An aspartate sits in one strand of this phage tail protein from the Terrabacteria group, a negative charge among valine, methionine and leucine side chains. That surface is the target here, and the binder is a nanobody of 120 residues.

Target sequence: MQHAVITELETSLAFDAEIDNPPSVKENFTTVFIDGNEVKRPDAVQHNGLINIVPQNPSSKIKSFIQNWASSRKKIRIMLDNGSTMYLLEGCYIRKMATENFSITIYYNSFKEA

Starting nanobody: QVQLQESGGGLVQPGGSLRLSCAASGSDFIIISMGWYRQAPGKQREQVATIRISGIIKYADSVKGRFTISRDNAKNTVYLQMNSLKPEDTAVYYCNAGVFNGGEWKPTSWGQGTQVTVSS

Predicted structure:
């Protein structure tokens, strides 16, 4: 887990969190045979993914934001800032939420480094 | 589009203080970072202080402990409080921002800046 600040872009609401992985591009491969040799060929590049977010000492405002986001099923845009790189995550929605600590697993449809 | 307006420069004696302001205006934009830069005659423009939408702040080593950047989200305004000013701080100070608009991230254009002169 690494530290990041999560910001909801529409409202600028921000909170400290621990995250498992920053967004990354994933290459997929298909194995084929060429002249009797096994060769990996790249397929489509994957820009979407999942990220686990554990809020750190969330305020009541942050807890309400997470609850409202989970119940609304809205896709939002968030900025993930790990101190070095800012990632803009698009098409974000909550896949699951732990009510006791407001930990969330989110899906993001795509990302860009800022 | 986004317009930035710098203000607050002037002439001060060494050890004095100034507060620079940078007001952002326009429609349909999100500011993801704002910063102060400076350029002295004959030198390259250098970063002085930046503040991200996350609240993360960075300072140039030469100004740490003397300058403070802050943000007023209600006014879309960023401030640079400059204390213990030295002749070496003499420069034109520029504000710049990273802006998200229409699904694209782009820096703003450079403005005219505001002159800061530290002289006895």
């Amino acid at each position: 887990m690494q530290h990041a600040v999560i910001t909801e872009l529409e409202t600028s609401l921000a909170f400290d969190a621990e995250i498992d992985n920053p967004p990354s591009v994933k290459e997929n491969f298909t194995t084929v045979f060429i002249d009797g040799n096994e060769v990996k060929r790249p397929d489509a590049v994957q820009h979407n993914g999942l990220i686990n977010i554990v809020p750190q000492n969330p305020s009541s405002k942050i807890k309400s934001f997470i609850q409202n986001w989970a119940s609304s099923r809205k896709k939002i845009r968030i900025m993930l800032d790990n101190g070095s790189t800012m990632y803009l995550l698009e098409g974000c929605y909550i896949r699951k939420m732990a009510t006791e600590n407001f930990s969330i697993t989110i899906y993001y449809n795509s990302f860009k480094e800022a | 589009q986004v317009q930035l307006q710098e203000s607050g420069g002037g002439l001060v004696q060494p050890g004095g203080s100034l507060r620079l302001s940078c007001a952002a205006s326009g429609s349909d934009f999100i500011i993801i970072s704002m910063g102060w830069y400076r350029q002295a005659p004959g030198k390259q423009r250098e970063q002085v202080a930046t503040i991200r939408i996350s609240g993360i702040i960075k300072y140039a080593d030469s100004v740490k402990g003397r300058f403070t950047i802050s943000r007023d989200n209600a006014k879309n305004t960023v401030y640079l409080q400059m204390n213990s000013l030295k002749p070496e701080d003499t420069a034109v100070y520029y504000c710049n921002a990273g802006v998200f608009n229409g699904g694209e991230w782009k820096p703003t254009s450079w403005g005219q800046g505001t002159q800061v002169t530290v002289s006895s």

Every structure and outcome below comes from computation, and none is measured at the bench. Numbering is sequential along each chain, with no antibody scheme.

The aspartate is target D81, and the starting nanobody meets it with R52, S54 and I56 of CDR2. CDR1 lies against target L9 and M79, while CDR3 reaches target L88, K112 and A114. Each trial changes the incumbent, the best design so far, and is judged against it.

## Trial 1

What do I30V and S54A together do to binding? They weaken predicted binding greatly. In the incumbent, binder I30 rests on target L9, while S54 touches target V5 and hydrogen-bonds to D81. The variant cannot be placed reliably. Losing the serine hydroxyl is a plausible cause, but the two changes cannot be separated.

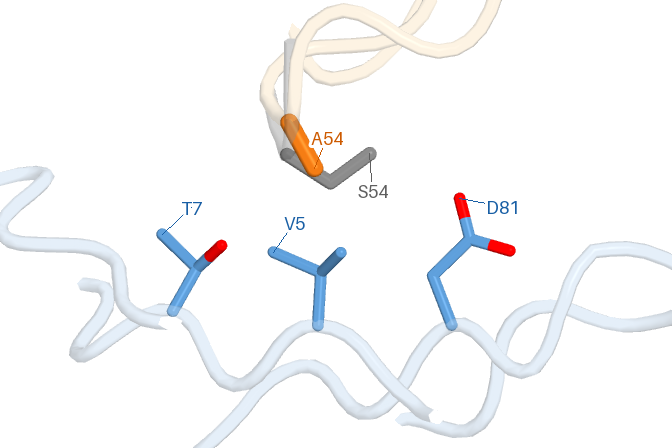
S54A beside target V5, T7 and D81, with the old side chain gray, the new one orange and target residues blue. Each close-up shows one of several predicted models, with close polar atoms joined by dashes; the discussion ignores those that don't recur across predictions.

## Trial 2

Do F100W and G103D damage the interface? No, predicted binding holds, and the incumbent stays. In CDR3, W100 keeps the phenylalanine's contact with target L88 and adds K112. D103 makes the same backbone hydrogen bond to K112 as glycine. The extra bulk and charge bring no apparent net benefit.

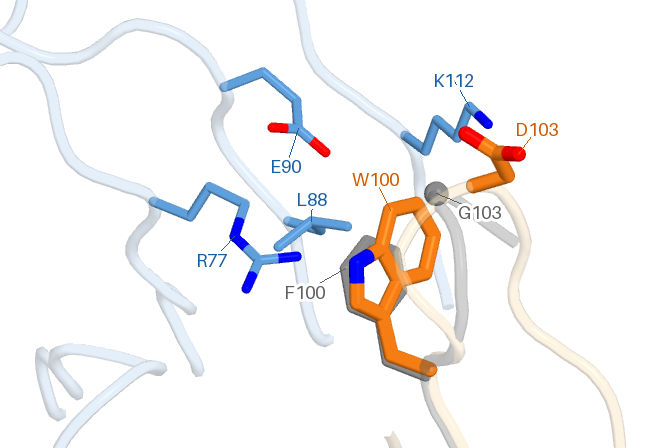
F100W and G103D with target R77, L88, E90 and K112.

## Trial 3

Does R52K push affinity up or down? Down, by prediction. Binder R52 lies against target D81 and M86, forms a salt bridge with D81 and hydrogen-bonds to the backbone of G83 and S84. The lysine variant has no dependable pose. Lysine keeps the charge, so the loss probably reflects arginine's flat guanidinium group, which can serve several partners at once.

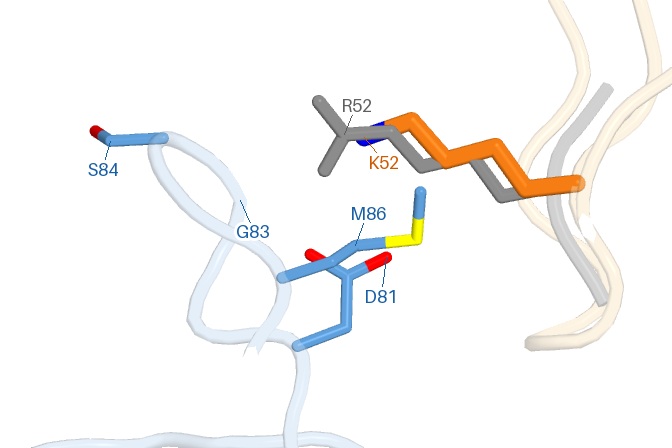
R52K with target D81, G83, S84 and M86.

## Trial 4

Does G103S make a better or a worse binder? Neither: it is predicted to stay comparable, and is not kept. Glycine and serine both hydrogen-bond to target K112 through the binder's backbone, an interaction that needs no side chain.

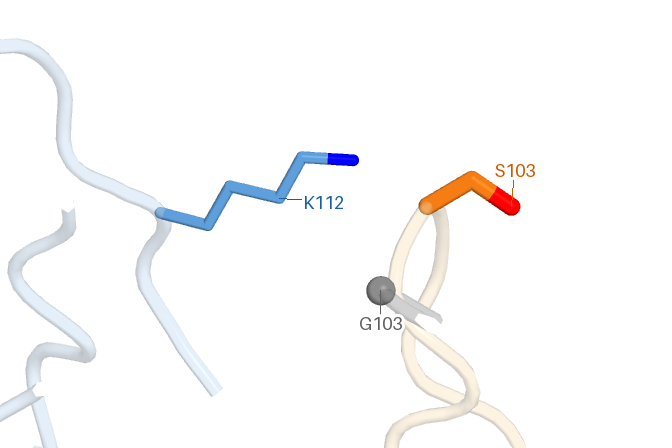
G103S with target K112.

## Trial 5

What is the verdict on D28N? Neutral, with computed binding about unchanged. Neither residue at this CDR1 position contacts the target consistently, which may be why removing the charge matters so little. The starting design remains the incumbent.

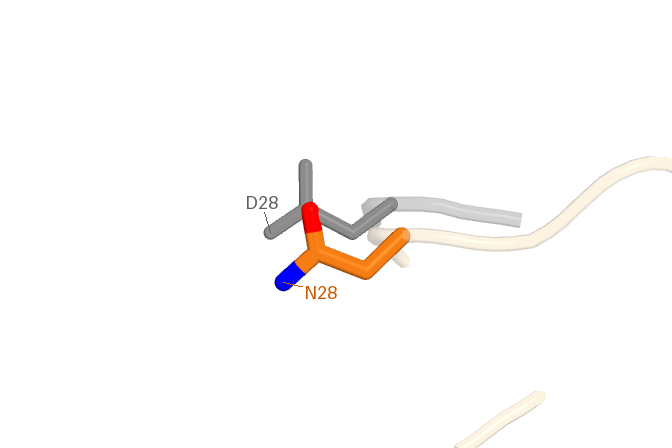
D28N, with no target residue near enough to draw.

## Trial 6

What do R52K and F100Y together do to binding? They weaken it in the prediction. Binder K52 retains the salt bridge to target D81 and the contact with M86, but lacks arginine's hydrogen bonds to the G83 and S84 backbone. Y100 keeps target L88, adds R77 and hydrogen-bonds to E90. Since R52K also loses ground alone, it is the likely cause, and the tyrosine does not make up for it.

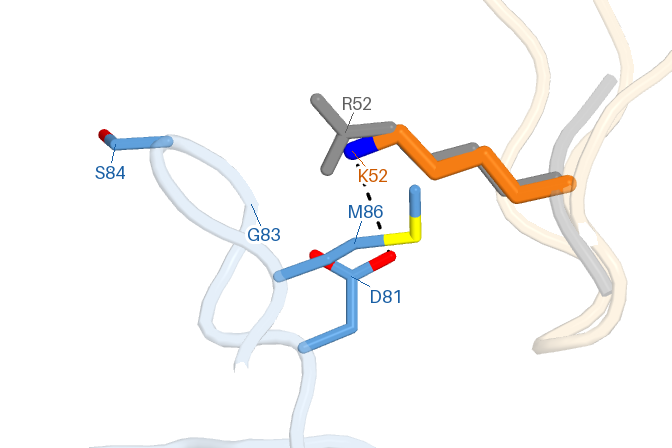
R52K among target D81, G83, S84 and M86.

## Trial 7

Do R52P and S54N damage the interface? Yes, predicted binding suffers badly. Both original residues engage target D81, and the variant settles into no trustworthy position. Proline cannot form the salt bridge and restricts the backbone, while asparagine needs more room than serine. Either or both could be responsible.

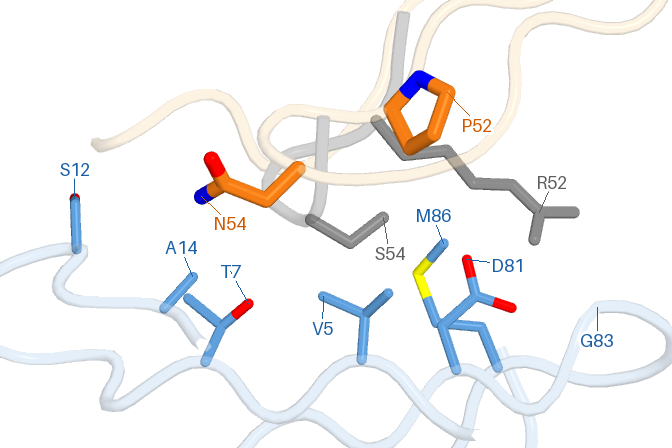
R52P and S54N with target residues including V5, D81, G83 and M86.

## Trial 8

Which way does S54Y push affinity? Sharply down, as computed. Binder S54 tucks against target V5 and D81 and hydrogen-bonds to the latter, whereas the variant yields no reliable complex. Tyrosine also has a hydroxyl, but carries it on a long ring that probably cannot fit here.

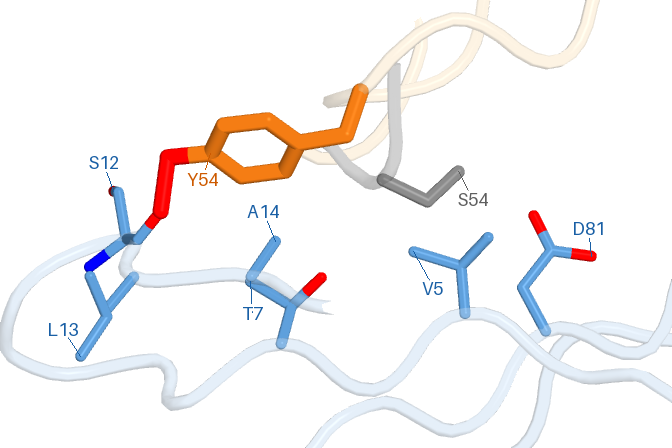
S54Y with target residues including V5, T7, A14 and D81.

## Trial 9

Is the nanobody a better or a worse binder with F100Y alone? Neither, according to the prediction, so F100 stays. The ring still meets target L88, and the new hydroxyl bonds to target E90. That bond may only repay the cost of taking both groups away from water. The result also supports blaming R52K in trial 6.

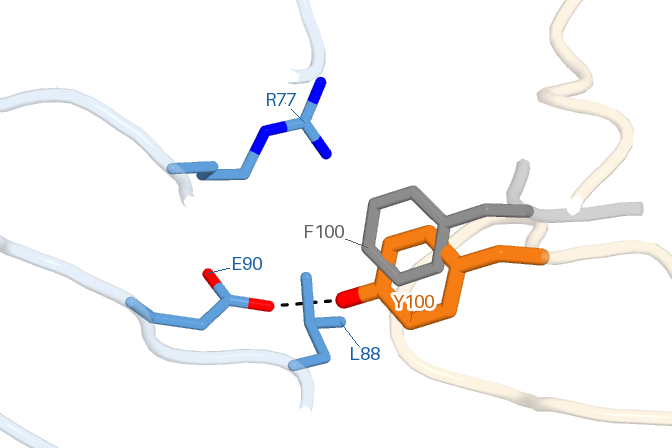
F100Y with target R77, L88 and E90.

## Trial 10

What is the verdict on I53N? Strongly unfavourable, with much weaker predicted binding. In CDR2, I53 nestles against target T7 and M79, and with asparagine the nanobody's placement becomes uncertain. The two side chains are similar in size, which suggests that this patch needs a nonpolar partner.

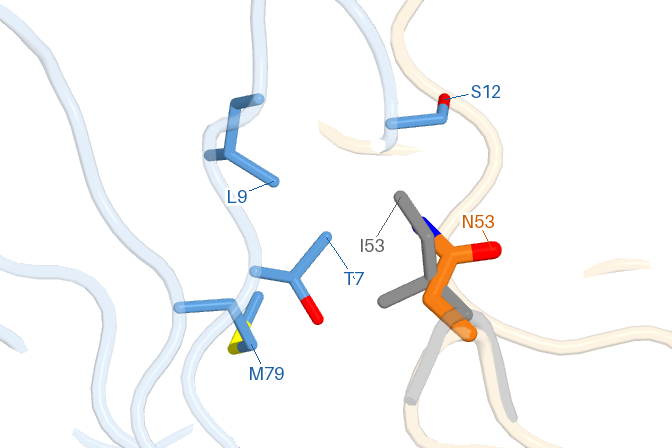
I53N with target T7, L9, S12 and M79.

## Trial 11

What do G98K and G103S together do to binding? They strengthen predicted binding, and both enter the incumbent. In CDR3, G98 has no lasting target contact, while K98 just grazes target A114. Position 103 goes from a backbone hydrogen bond with target K112 to a faint touch. G103S alone is neutral, so the lysine probably matters, by itself or with the serine. These slight contacts do not explain the gain.

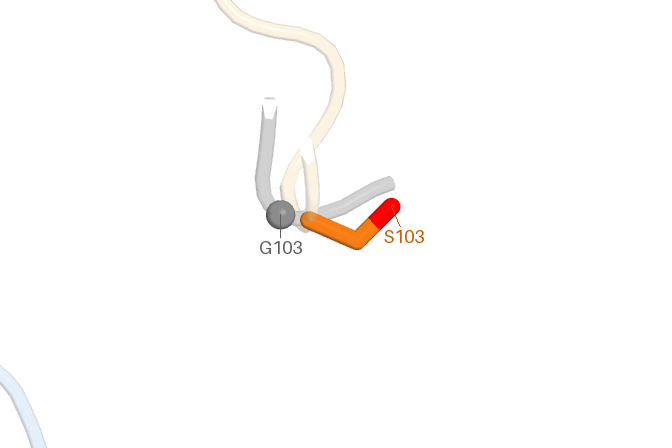
G103S, with no target residue close enough to show.

## Trial 12

Does K98R damage the interface? No, binding is expected to hold. Arginine brushes target A114 as lightly as lysine does, so the two long, positive side chains seem interchangeable here. The incumbent keeps K98.

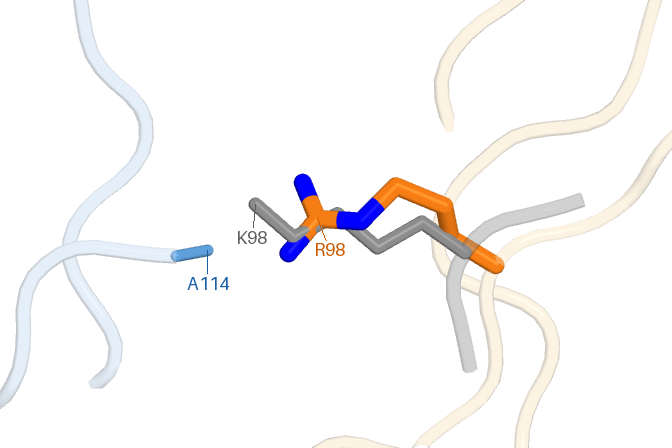
K98R with target A114.

## Trial 13

Does W105V move affinity up or down? Up, by prediction, and the change is carried forward. In the incumbent, W105 of CDR3 spreads over target M79, L88, K112, E113 and A114. Valine keeps only A114, while binder I53 regains its contact with target M79. The bulky ring may have kept CDR2 from seating well, so a wider footprint need not mean a better fit.

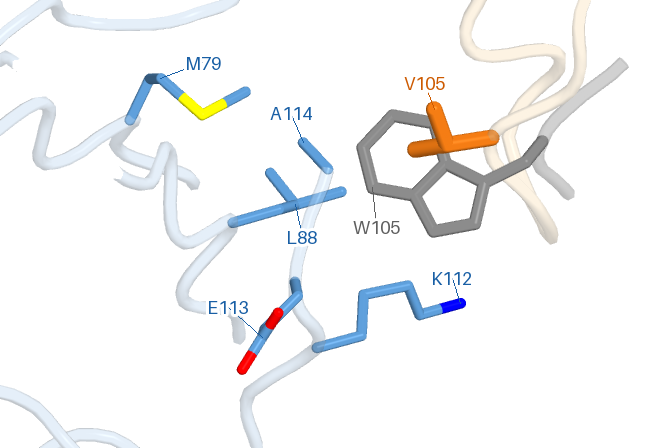
W105V with target M79, L88, K112, E113 and A114.

## Trial 14

Does I32W make a better or a worse binder? A worse one, as modelled. In CDR1, tryptophan keeps isoleucine's contacts with target M79 and M86 and adds A114, while binder F100 picks up M79 and A114. However, binder I53 loses target M79, I56 loses D81, and K98 loses a hydrogen bond it now makes to the A114 backbone. The large ring seems to displace useful neighbours.

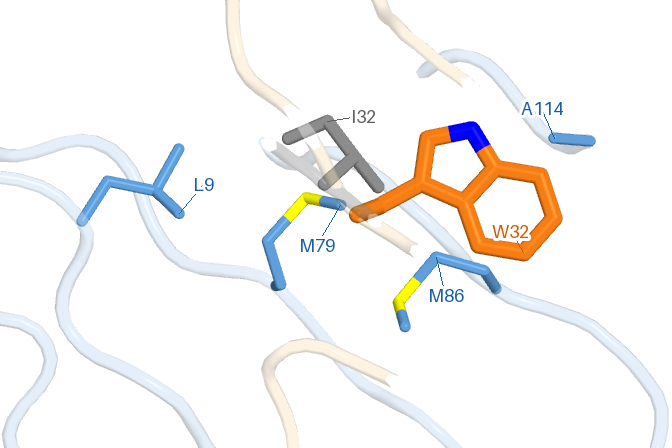
I32W with target L9, M79, M86 and A114.

## Trial 15

What is the verdict on R52E? Very unfavourable, with far weaker computed binding. Of arginine's contacts, only that with target M86 survives. The salt bridge to D81 and the bonds to the G83 and S84 backbone vanish, and the new carboxylate probably repels D81 as well.

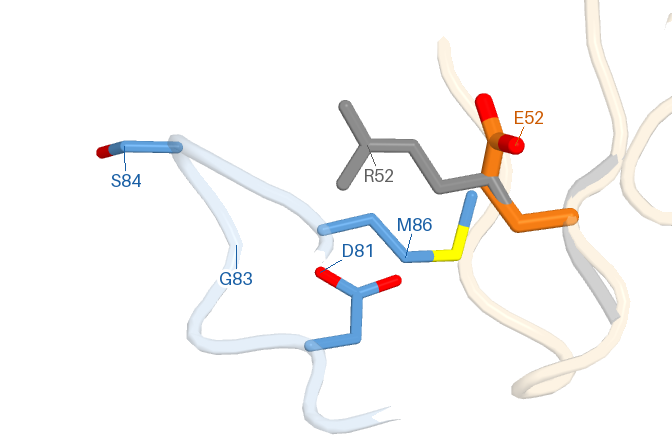
R52E with target D81, G83, S84 and M86.

## Trial 16

What does F100L do to binding? It strengthens predicted binding and joins the incumbent. Binder F100 by now touches target L9, R77 and L88, whereas leucine touches only L88. Nearby, the backbone of binder G102 gains a hydrogen bond to target R77, and S103 gains one to E90. A smaller nonpolar side chain may let CDR3 settle closer.

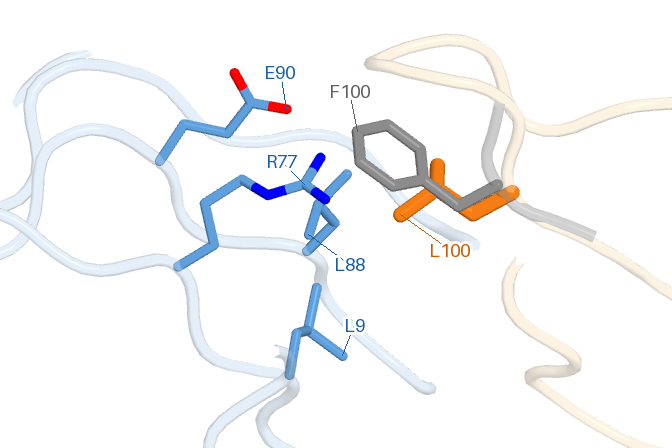
F100L with target L9, R77, L88 and E90.

## Trial 17

Do R52S and G102S damage the interface? Yes, modelled binding suffers severely. Binder S52 hardly reaches target D81 and M86, and arginine's salt bridge and hydrogen bonds are gone. Binder S54 also leaves D81 and bonds to target T7. S102 preserves the backbone bond to target R77, so the contacts point toward position 52, though neither change is tested alone.

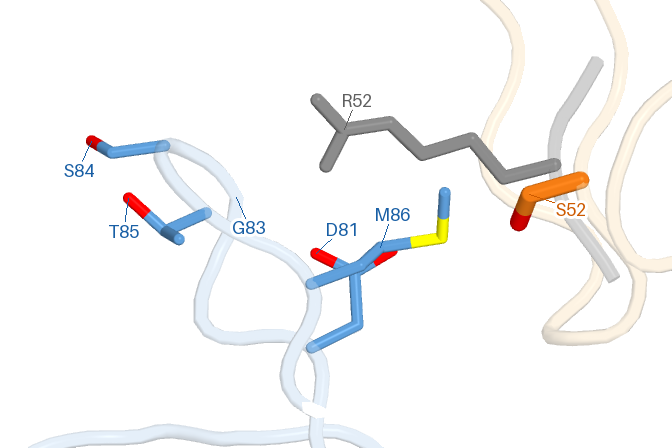
R52S with target D81, G83, S84, T85 and M86.

## Trial 18

Do S33E and N101R push affinity up or down? In neither direction, the prediction suggests, and they are not kept. Binder position 33 in CDR1 only skims target M86 before and after, and position 101 in CDR3 has no consistent contact either way. The new charges apparently find no partners on the target.

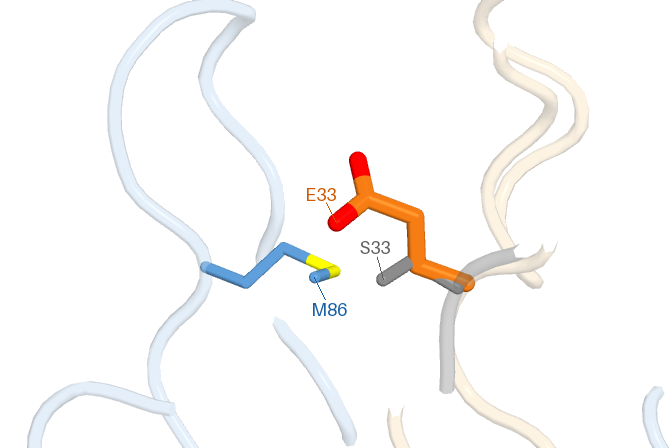
S33E with target M86.

## The final design

The best design overall carries G98K, F100L, G103S and W105V, all in CDR3. It is predicted to bind far better than the start, and its interface is modelled with confidence.

Final nanobody: QVQLQESGGGLVQPGGSLRLSCAASGSDFIIISMGWYRQAPGKQREQVATIRISGIIKYADSVKGRFTISRDNAKNTVYLQMNSLKPEDTAVYYCNAKVLNGSEVKPTSWGQGTQVTVSS

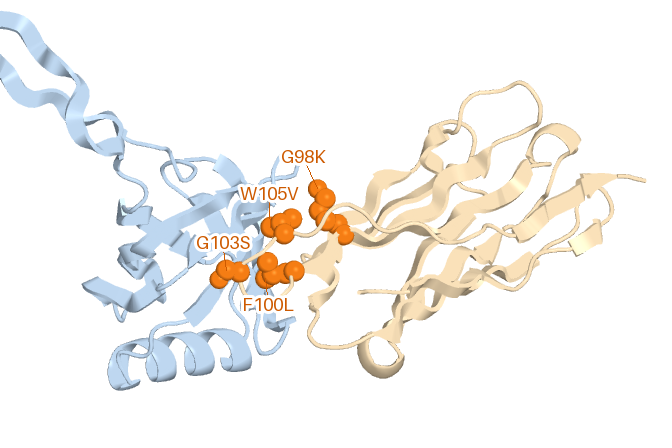
The final complex, with the target pale blue, the binder pale orange and side chains that differ from the start as orange spheres.

## What this target wants

The predictions favour a CDR2 built around target D81. Binder position 52 does best as arginine, which pairs with that charge and also bonds to the G83 and S84 backbone. Position 54 suits a small hydrogen-bonding serine, and position 53 a nonpolar isoleucine against target T7 and M79. Binder I32 adds contact with M79. Binder I56 covers target V5 and D81, and K58 bonds to the G83 backbone, though neither is varied here.

In CDR3, the predictions favour modest nonpolar side chains: leucine at 100 on target L88 and valine at 105 on A114. Lysine or arginine serves at 98, and in the final model binder G102 and S103 hold the loop to target R77, E90 and K112 through hydrogen bonds.

The predictions argue against replacing binder R52, even with lysine, against a polar amide at 53, and against large rings at 32, 54 or 105.